User: Which surface of the target does this antibody Fv cover? The target is a TIGR03667 family PPOX class F420-dependent oxidoreductase from the Terrabacteria group.

Target: MTTDVFPDVSTPYGRRVHDRLRDERVIWLITAAPSGTPQPNPVWFVRVGDDIVIYNDNQSDRLAWLRDRPRVALHLNANDRGGDVVVLTGRAEIFDDGPLPQDQPEYLDKYRDDMERVSGSLEAFGERYSVGMRVRVTKVRGF

Starting design: VH: QVQLVQSGAEVKKPGASVKVSCKAFGYSFTNDRMHWVRQAPGQGLEWVGWINQLELSINYAQKFQGRVTMTRDTSISTAYMELSRLRSDDTAVYYCARNEGMTIFLAIWGQGTMVTVSS VL: DIQMTQSPSSVSASVGDRVTIACRASESVKHLLNWYQQRPGKAPQLLIYAASKLHSGVPSRFSGSGSGTDFTLTINSLQPEDFATYYCQQNNSKTTTFGGGTKLEIK

The two are predicted to dock like this:
């Protein structure tokens, strides 16, 4: 049984989506501010199964917003003609019982050097970017 | 590399307001906060607040609540700090500062703006 | 707000000396502690971040250590250009705070 959330990797589009989510380093996260205004921000991310895992700066305002407004969108950059589109929608859940970023294998593999550069050490990064978010993807669209 | 260039020195009377600008030059993909820090003559550094340039949020030091307003104009890459109801103990050099790249520390500082409040 | 206390408030030293400056936080700031150098008439410059990491271009005679509430900045073999005021800063909270400063003067 295949899920209908992610496109089938046996198709060209499904493979493209899989490869881009594995290889691209930045995705846009769209959250809703209390005013209802959409707030797009570029973030680091990894796909883990059917979830997108993001570690947030623990001082970020969006963390408080997500309690009441958990529906989010994620998208990669399109090309110059508006093609090569990957848009994900889903529900964000803050987790406090999961791994820190330096203990999450996929995240560490993808971002180790950047984490050290940004914060000085893996430990300092985990102390600041300590709030894990799991986006349970409910729909993937694009072309 | 990013440079921060601030507006020139200001002399104000008590009760007036001052608005200091901080313009960014050069390409940088940076953290979304611009900080303001002041230093009275012969004194230490005092944090005034920050404005998040991307998420449009603001945080002020309690001492300045109700008197400070931080804004930005992204079309000209400029942040502003306005301080109202000035008094003589607001005399200080006011710095803008921000992170370098995606780092979380203040590596890039403006040259400072002297604000003198005298009757 | 997290209170940052530096000691000593000033120190006199000679070129070649080893100098240690302390910074204490009123509550744990983990490793999220930075050190700045400020020369007279100049903006502060970042020296140390994440308690112990040297910013690009900072000489190796500078070192930082500590975690939690107690931190030190050490200058080994003091040079003439090191006579300045030094500030610690915590960035563990949204309301970041600076220590009161330590003025390093030539003896």
């Amino acid at each position: 049984m295949t899920t209908d959330v992610f496109p089938d990797v046996s198709t060209p589009y499904g493979r493209r989506v899989h490869d881009r989510l594995r290889d691209e380093r930045v995705i846009w996260l769209i959250t809703a501010a209390p005013s209802g205004t959409p707030q797009p921000n570029p973030v680091w991310f990894v796909r883990v199964g059917d979830d997108i895992v993001i570690y947030n700066d623990n001082q970020s305002d969006r963390l408080a917003w997500l309690r009441d407004r958990p529906r989010v969108a994620l998208h990669l950059n399109a090309n110059d003609r508006g093609g090569d589109v990957v848009v994900l929608t889903g529900r964000a859940e803050i987790f406090d019982d999961g791994p820190l970023p330096q203990d999450q294998p996929e995240y560490l593999d993808k971002y180790r050097d950047d984490m050290e550069r940004v914060s000085g050490s893996l430990e300092a990064f985990g102390e600041r970017y300590s709030v894990g978010m799991r986006v349970r993807v409910t729909k993937v669209r694009g072309f | 590399q990013v440079q921060l260039v601030q507006s020139g020195a200001e002399v104000k009377k008590p009760g007036a307001s001052v608005k200091v600008s901080c313009k960014a030059f050069g390409y940088s993909f940076t953290n979304d906060r611009m900080h303001w820090v002041r230093q009275a003559p012969g004194q230490g550094l005092e944090w005034v607040g920050w404005i998040n340039q991307l998420e449009l949020s603001i945080n002020y030091a309690q001492k300045f609540q109700g008197r400070v307003t931080m804004t930005r104009d992204t079309s000209i890459s400029t942040a502003y700090m306005e301080l109202s109801r000035l008094r003589s103990d607001d005399t200080a050099v006011y710095y803008c500062a921000r992170n370098e790249g995606m780092t979380i520390f203040l590596a890039i500082w403006g040259q400072g703006t002297m604000v003198t409040v005298s009757s | 707000d997290i209170q940052m206390t530096q000691s000593p408030s000033s120190v006199s030293a000679s070129v070649g000396d080893r100098v240690t400056i302390a910074c204490r936080a009123s509550e744990s700031v983990k490793h999220l502690l930075n050190w700045y150098q400020q020369r007279p008439g100049k903006a502060p410059q970042l020296l140390i971040y994440a308690a112990s990491k040297l910013h690009s271009g900072v000489p190796s005679r500078f070192s930082g250590s500590g975690s939690g509430t107690d931190f030190t900045l050490t200058i080994n073999s003091l040079q003439p250009e090191d006579f300045a005021t030094y500030y610690c800063q915590q960035n563990n909270s949204k309301t970041t705070t600076f220590g009161g400063g330590t003025k390093l003067e030539i003896k």

Reply: It covers a helical stretch and adjoining loop residues from V118 to Y129, a second patch from Q59 to R62, and W44. Binder residues carry HC or LC for heavy or light chain, and target residues have no prefix. Numbering is sequential along each chain. All structures and binding outcomes here are computed rather than measured.

User: The first round is LC K94->S in CDR-L3. The lysine rests against Q59 and forms a salt bridge with D61. Does this improve or spoil binding?

Reply: It is predicted to spoil it badly. No reliable pose emerges, so the new contacts are unknown. Serine is short and neutral, and losing the charge pair with D61 is a likely cost.

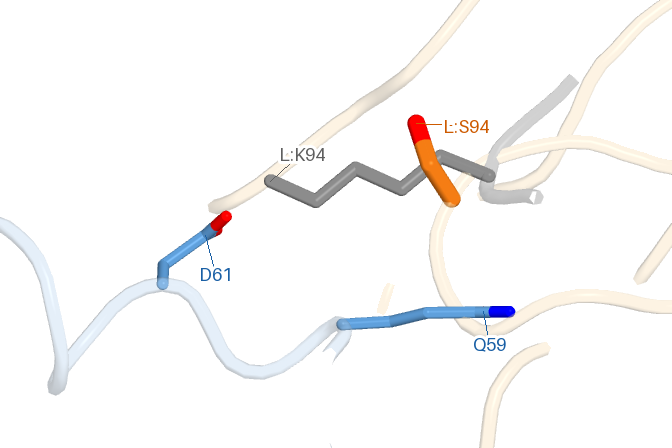
LC K94->S is overlaid on the earlier pose, with the old side chain gray, the new one orange, and target Q59 and D61 blue. Only one of the repeated predictions is pictured each time, with dashes for its possible hydrogen bonds; some don't hold up in repeat predictions, and the text doesn't count them.

User: LC Y49, in the framework, lies against S119 and G120. Does LC Y49->R improve affinity?

Reply: No, predicted affinity drops sharply, and the binder's placement becomes uncertain. A flat ring probably suits these small residues better than a flexible, charged chain.

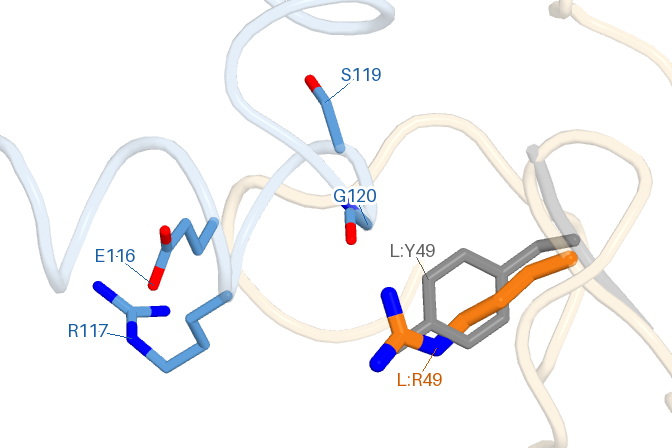
LC Y49->R is overlaid on the earlier pose beside target E116, R117, S119 and G120.

User: HC F105 in CDR-H3 only grazes V118. Where does HC F105->L stand relative to the starting design?

Reply: Far behind in predicted binding, with no dependable pose. So slight a contact does not explain the loss; the ring may help shape its own loop.

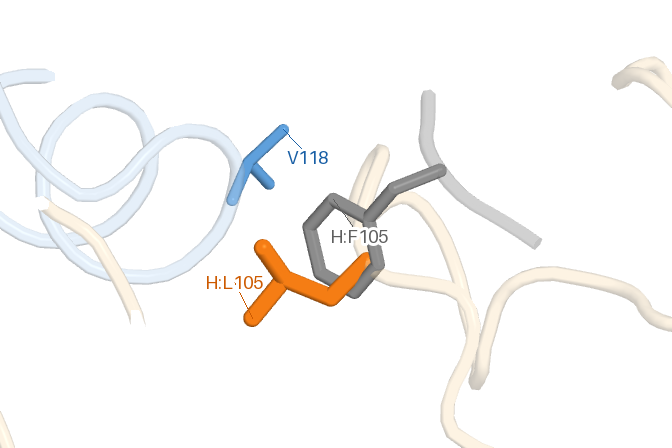
HC F105->L is shown with target V118.

User: Does HC F105->I, replacing that same ring near V118, impair binding?

Reply: Yes, modelled binding is severely impaired, again without a settled pose. Two aliphatic replacements now suggest that hydrophobicity alone is not enough here.

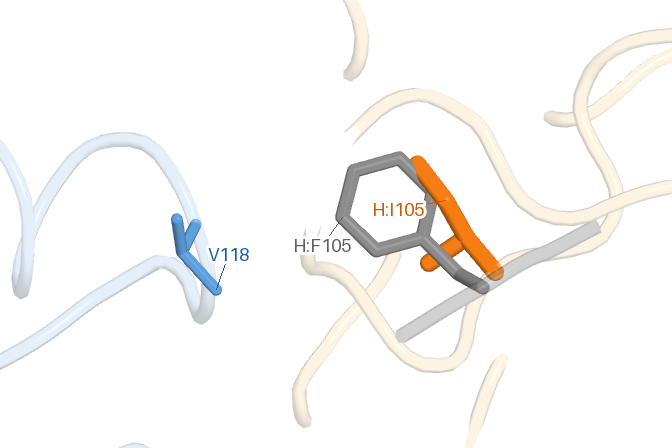
HC F105->I is overlaid on the earlier pose near target V118.

User: LC L32 in CDR-L1 leans on E127. True or false: LC L32->N would favor binding.

Reply: False; it is expected to disfavor binding strongly. The complex is too uncertain to read contacts from. Asparagine is similar in size but polar, so it may sit poorly against the carbon portion of E127.

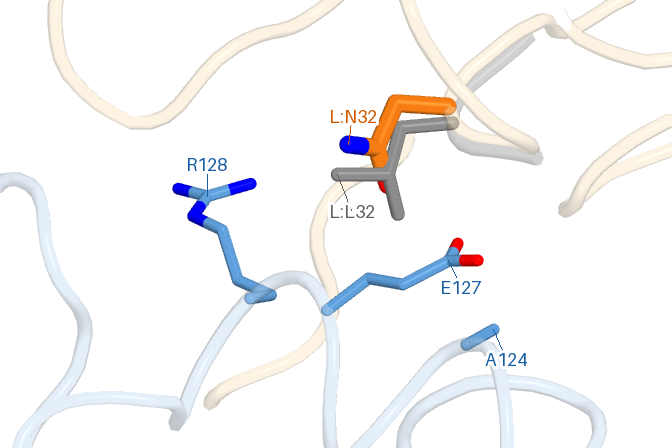
LC L32->N is overlaid on the earlier pose with target A124, E127 and R128.

User: LC N92 in CDR-L3 hydrogen-bonds to Q59 through its own backbone. Does LC N92->L tend to help or hurt?

Reply: It helps predicted binding, and this becomes the best design so far. Leucine keeps the backbone bond, while HC R33 loses its hydrogen bond to the backbone of Q59. These contacts do not explain the gain.

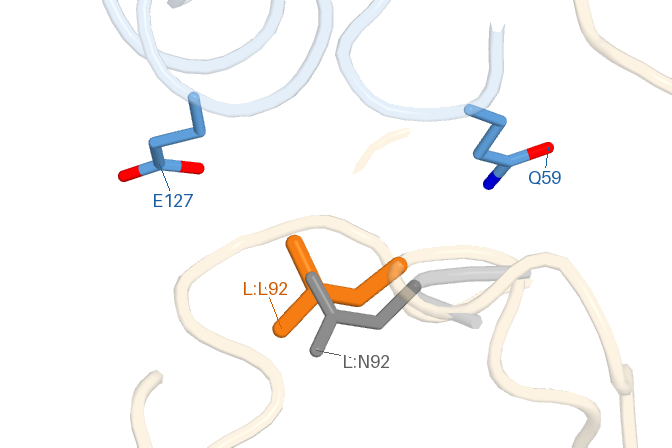
LC N92->L is shown with target Q59 and E127.

User: Next door, LC S93 also bonds to Q59 through its backbone. With LC L92 carried forward, does LC S93->L improve affinity?

Reply: No, computed affinity falls steeply, although the backbone bond survives. HC R33 trades packing against Q59 for a salt bridge with D57, HC S57 settles against D61, HC M102 reaches F125, and HC I104 leaves Y129. The bulkier side chain may shift how the binder sits, at a cost the added contacts do not repay.

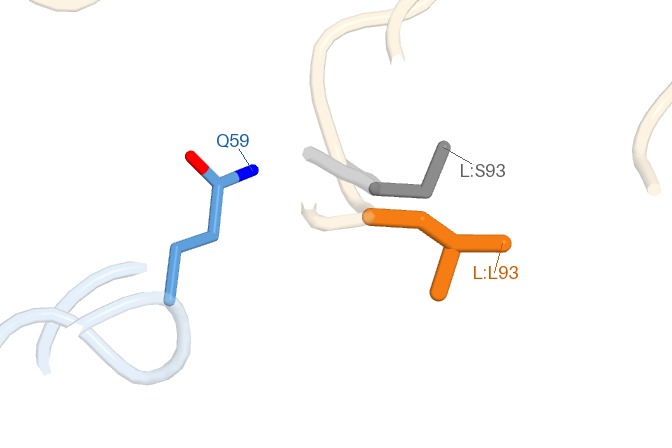
LC S93->L is shown beside target Q59.

User: HC F105 now brushes R117 and V118. Where does HC F105->N stand against the best design so far?

Reply: Behind it in predicted binding. Asparagine makes no lasting target contact. HC E55 gains a hydrogen bond to S60 and HC M102 engages Y129, but HC I104 loses both its Y129 contact and its backbone-to-backbone bond with V118. All three replacements fit the idea that the ring supports CDR-H3.

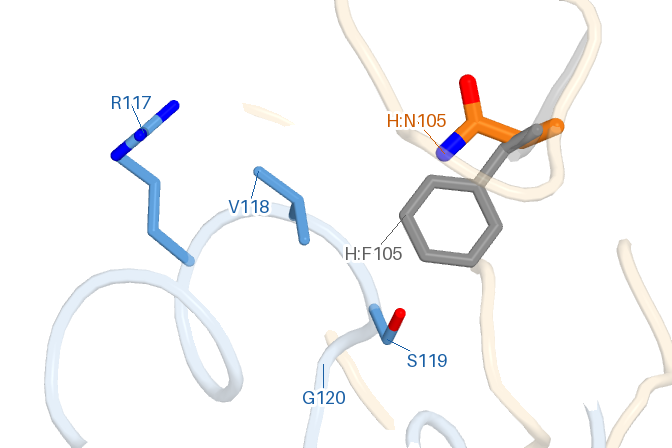
HC F105->N is shown with target R117, V118, S119 and G120.

User: In the best design so far, LC Y49 rests on G120. Does LC Y49->W impair binding?

Reply: Yes, predicted binding is impaired. Tryptophan spreads across V118, S119 and G120, while HC I104 loses touch with Y129. Given the arginine result too, this site seems to prefer a ring of tyrosine's size.

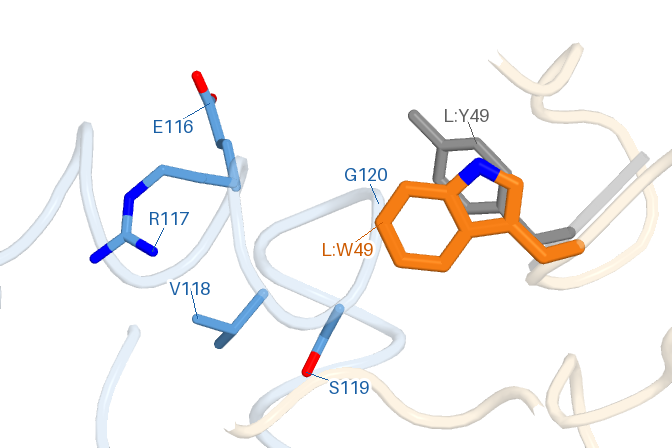
LC Y49->W is shown along target residues E116 to G120.

User: LC L32 now nestles against A124, E127 and R128. True or false: LC L32->T would favor binding.

Reply: False; modelled binding is far weaker, and no trustworthy pose appears. Threonine, like asparagine, offers less nonpolar surface than leucine and probably cannot cover this face of the helix as well.

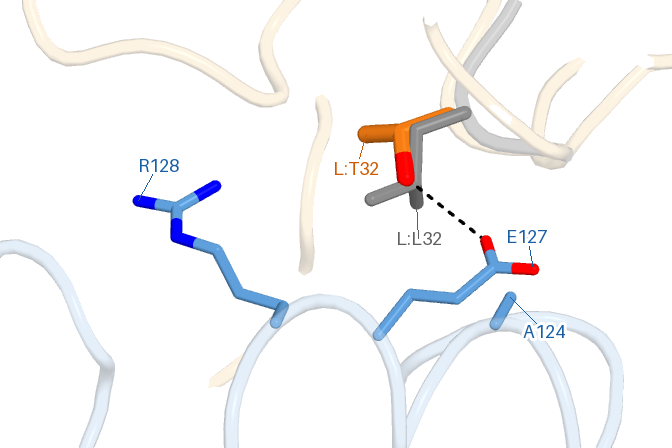
LC L32->T is shown with target A124, E127 and R128.

User: LC K30 in CDR-L1 lies against E127. Does LC K30->E improve or spoil binding?

Reply: It is predicted to spoil it badly. Glutamate still touches E127, but places two negative charges close together, so repulsion is the likely cause. Elsewhere, HC R33 regains its bond to the Q59 backbone and HC I104 loses its backbone bond with V118.

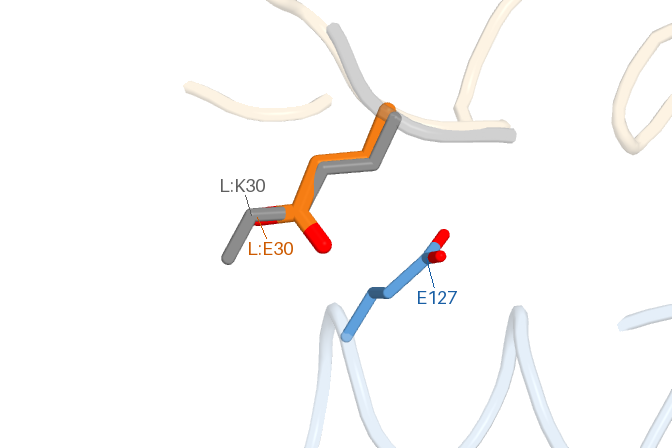
LC K30->E is shown beside target E127.

User: LC K94 still touches Q59 and pairs with D61. Does LC K94->Q raise affinity?

Reply: No, expected affinity drops. Glutamine lies against Q59 and hydrogen-bonds to its backbone, but the salt bridge is gone. Contact with Y129 also passes from HC I104 to HC M102. Together with serine, this suggests that the positive charge facing D61 matters.

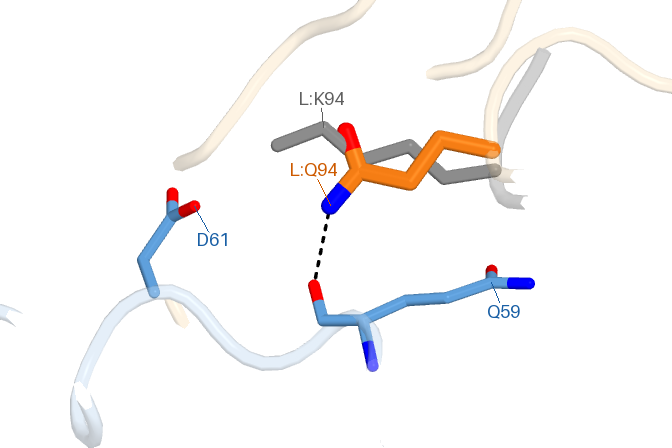
LC K94->Q is shown with target Q59 and D61.

User: LC K53 in CDR-L2 touches G120. Where does LC K53->T stand relative to the best design so far?

Reply: Ahead in predicted binding, so the change is kept. Threonine still touches G120. HC M102 gains packing against F125 and Y129 and a backbone hydrogen bond to Y129, which HC I104 no longer touches. A compact side chain may fit better beside the glycine. The Y129 exchange also occurs in losing rounds, so it cannot explain the gain alone.

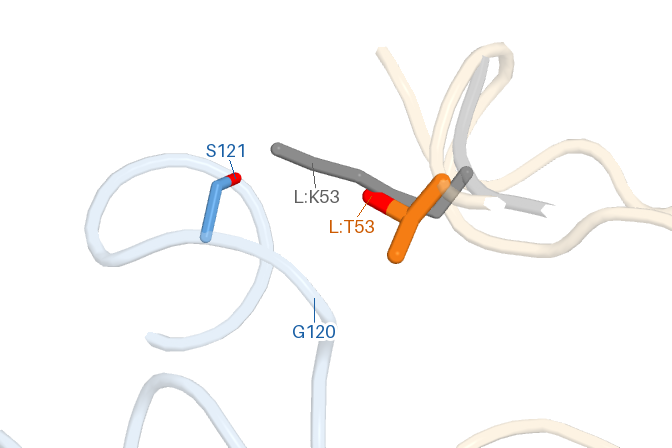
LC K53->T is shown with target G120 and S121.

User: HC G101 in CDR-H3 has no consistent contact with the target. On top of LC L92 and LC T53, does HC G101->W impair binding?

Reply: No, it improves predicted binding and is kept. Tryptophan lies against V26, P42 and W44. Its broad ring probably buries a hydrophobic patch that glycine, lacking a side chain, cannot reach.

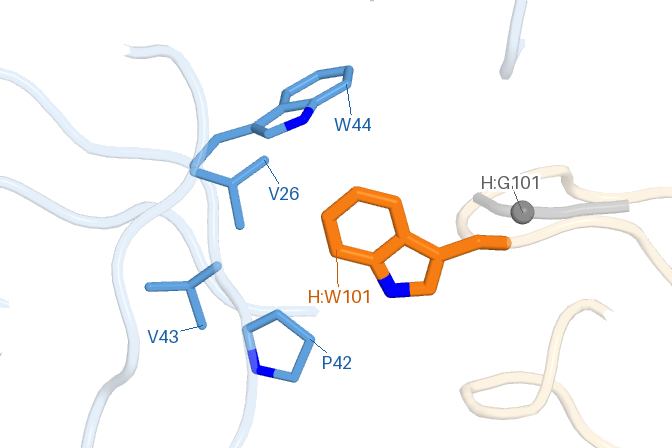
HC G101->W is shown with target V26, P42, V43 and W44.

User: Which design is best overall?

Reply: The one combining LC N92->L, LC K53->T and HC G101->W, which is predicted to bind far better than the start.

Its sequence: VH: QVQLVQSGAEVKKPGASVKVSCKAFGYSFTNDRMHWVRQAPGQGLEWVGWINQLELSINYAQKFQGRVTMTRDTSISTAYMELSRLRSDDTAVYYCARNEWMTIFLAIWGQGTMVTVSS VL: DIQMTQSPSSVSASVGDRVTIACRASESVKHLLNWYQQRPGKAPQLLIYAASTLHSGVPSRFSGSGSGTDFTLTINSLQPEDFATYYCQQNLSKTTTFGGGTKLEIK

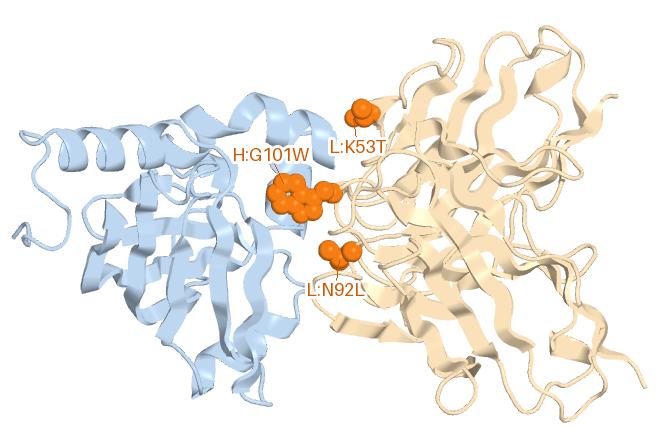
The whole final complex is shown with the target pale blue, the binder pale orange, and side chains that differ from the start as orange spheres.

User: What does this target want from a binder?

Reply: The predictions favor a hydrophobic CDR-H3, with HC W101 over V26, P42 and W44, HC M102 among W44, V118, F125 and Y129, and HC I104 against S119 and R128. They also favor phenylalanine at HC 105 over leucine, isoleucine or asparagine, despite its slight contact.

Along the helical stretch, they favor leucine at LC 32 over polar replacements, tyrosine at LC 49 over arginine or tryptophan, and compact threonine at LC 53. LC K30 and LC H31 meet E127, and a negative charge at LC 30 is best avoided.

Around Q59, the CDR-L3 backbone supplies hydrogen bonds, yet side chains still matter: the predictions favor leucine at LC 92 but small serine over leucine at LC 93. At LC 94 they favor a positive lysine facing D61, which neither neutral replacement matches.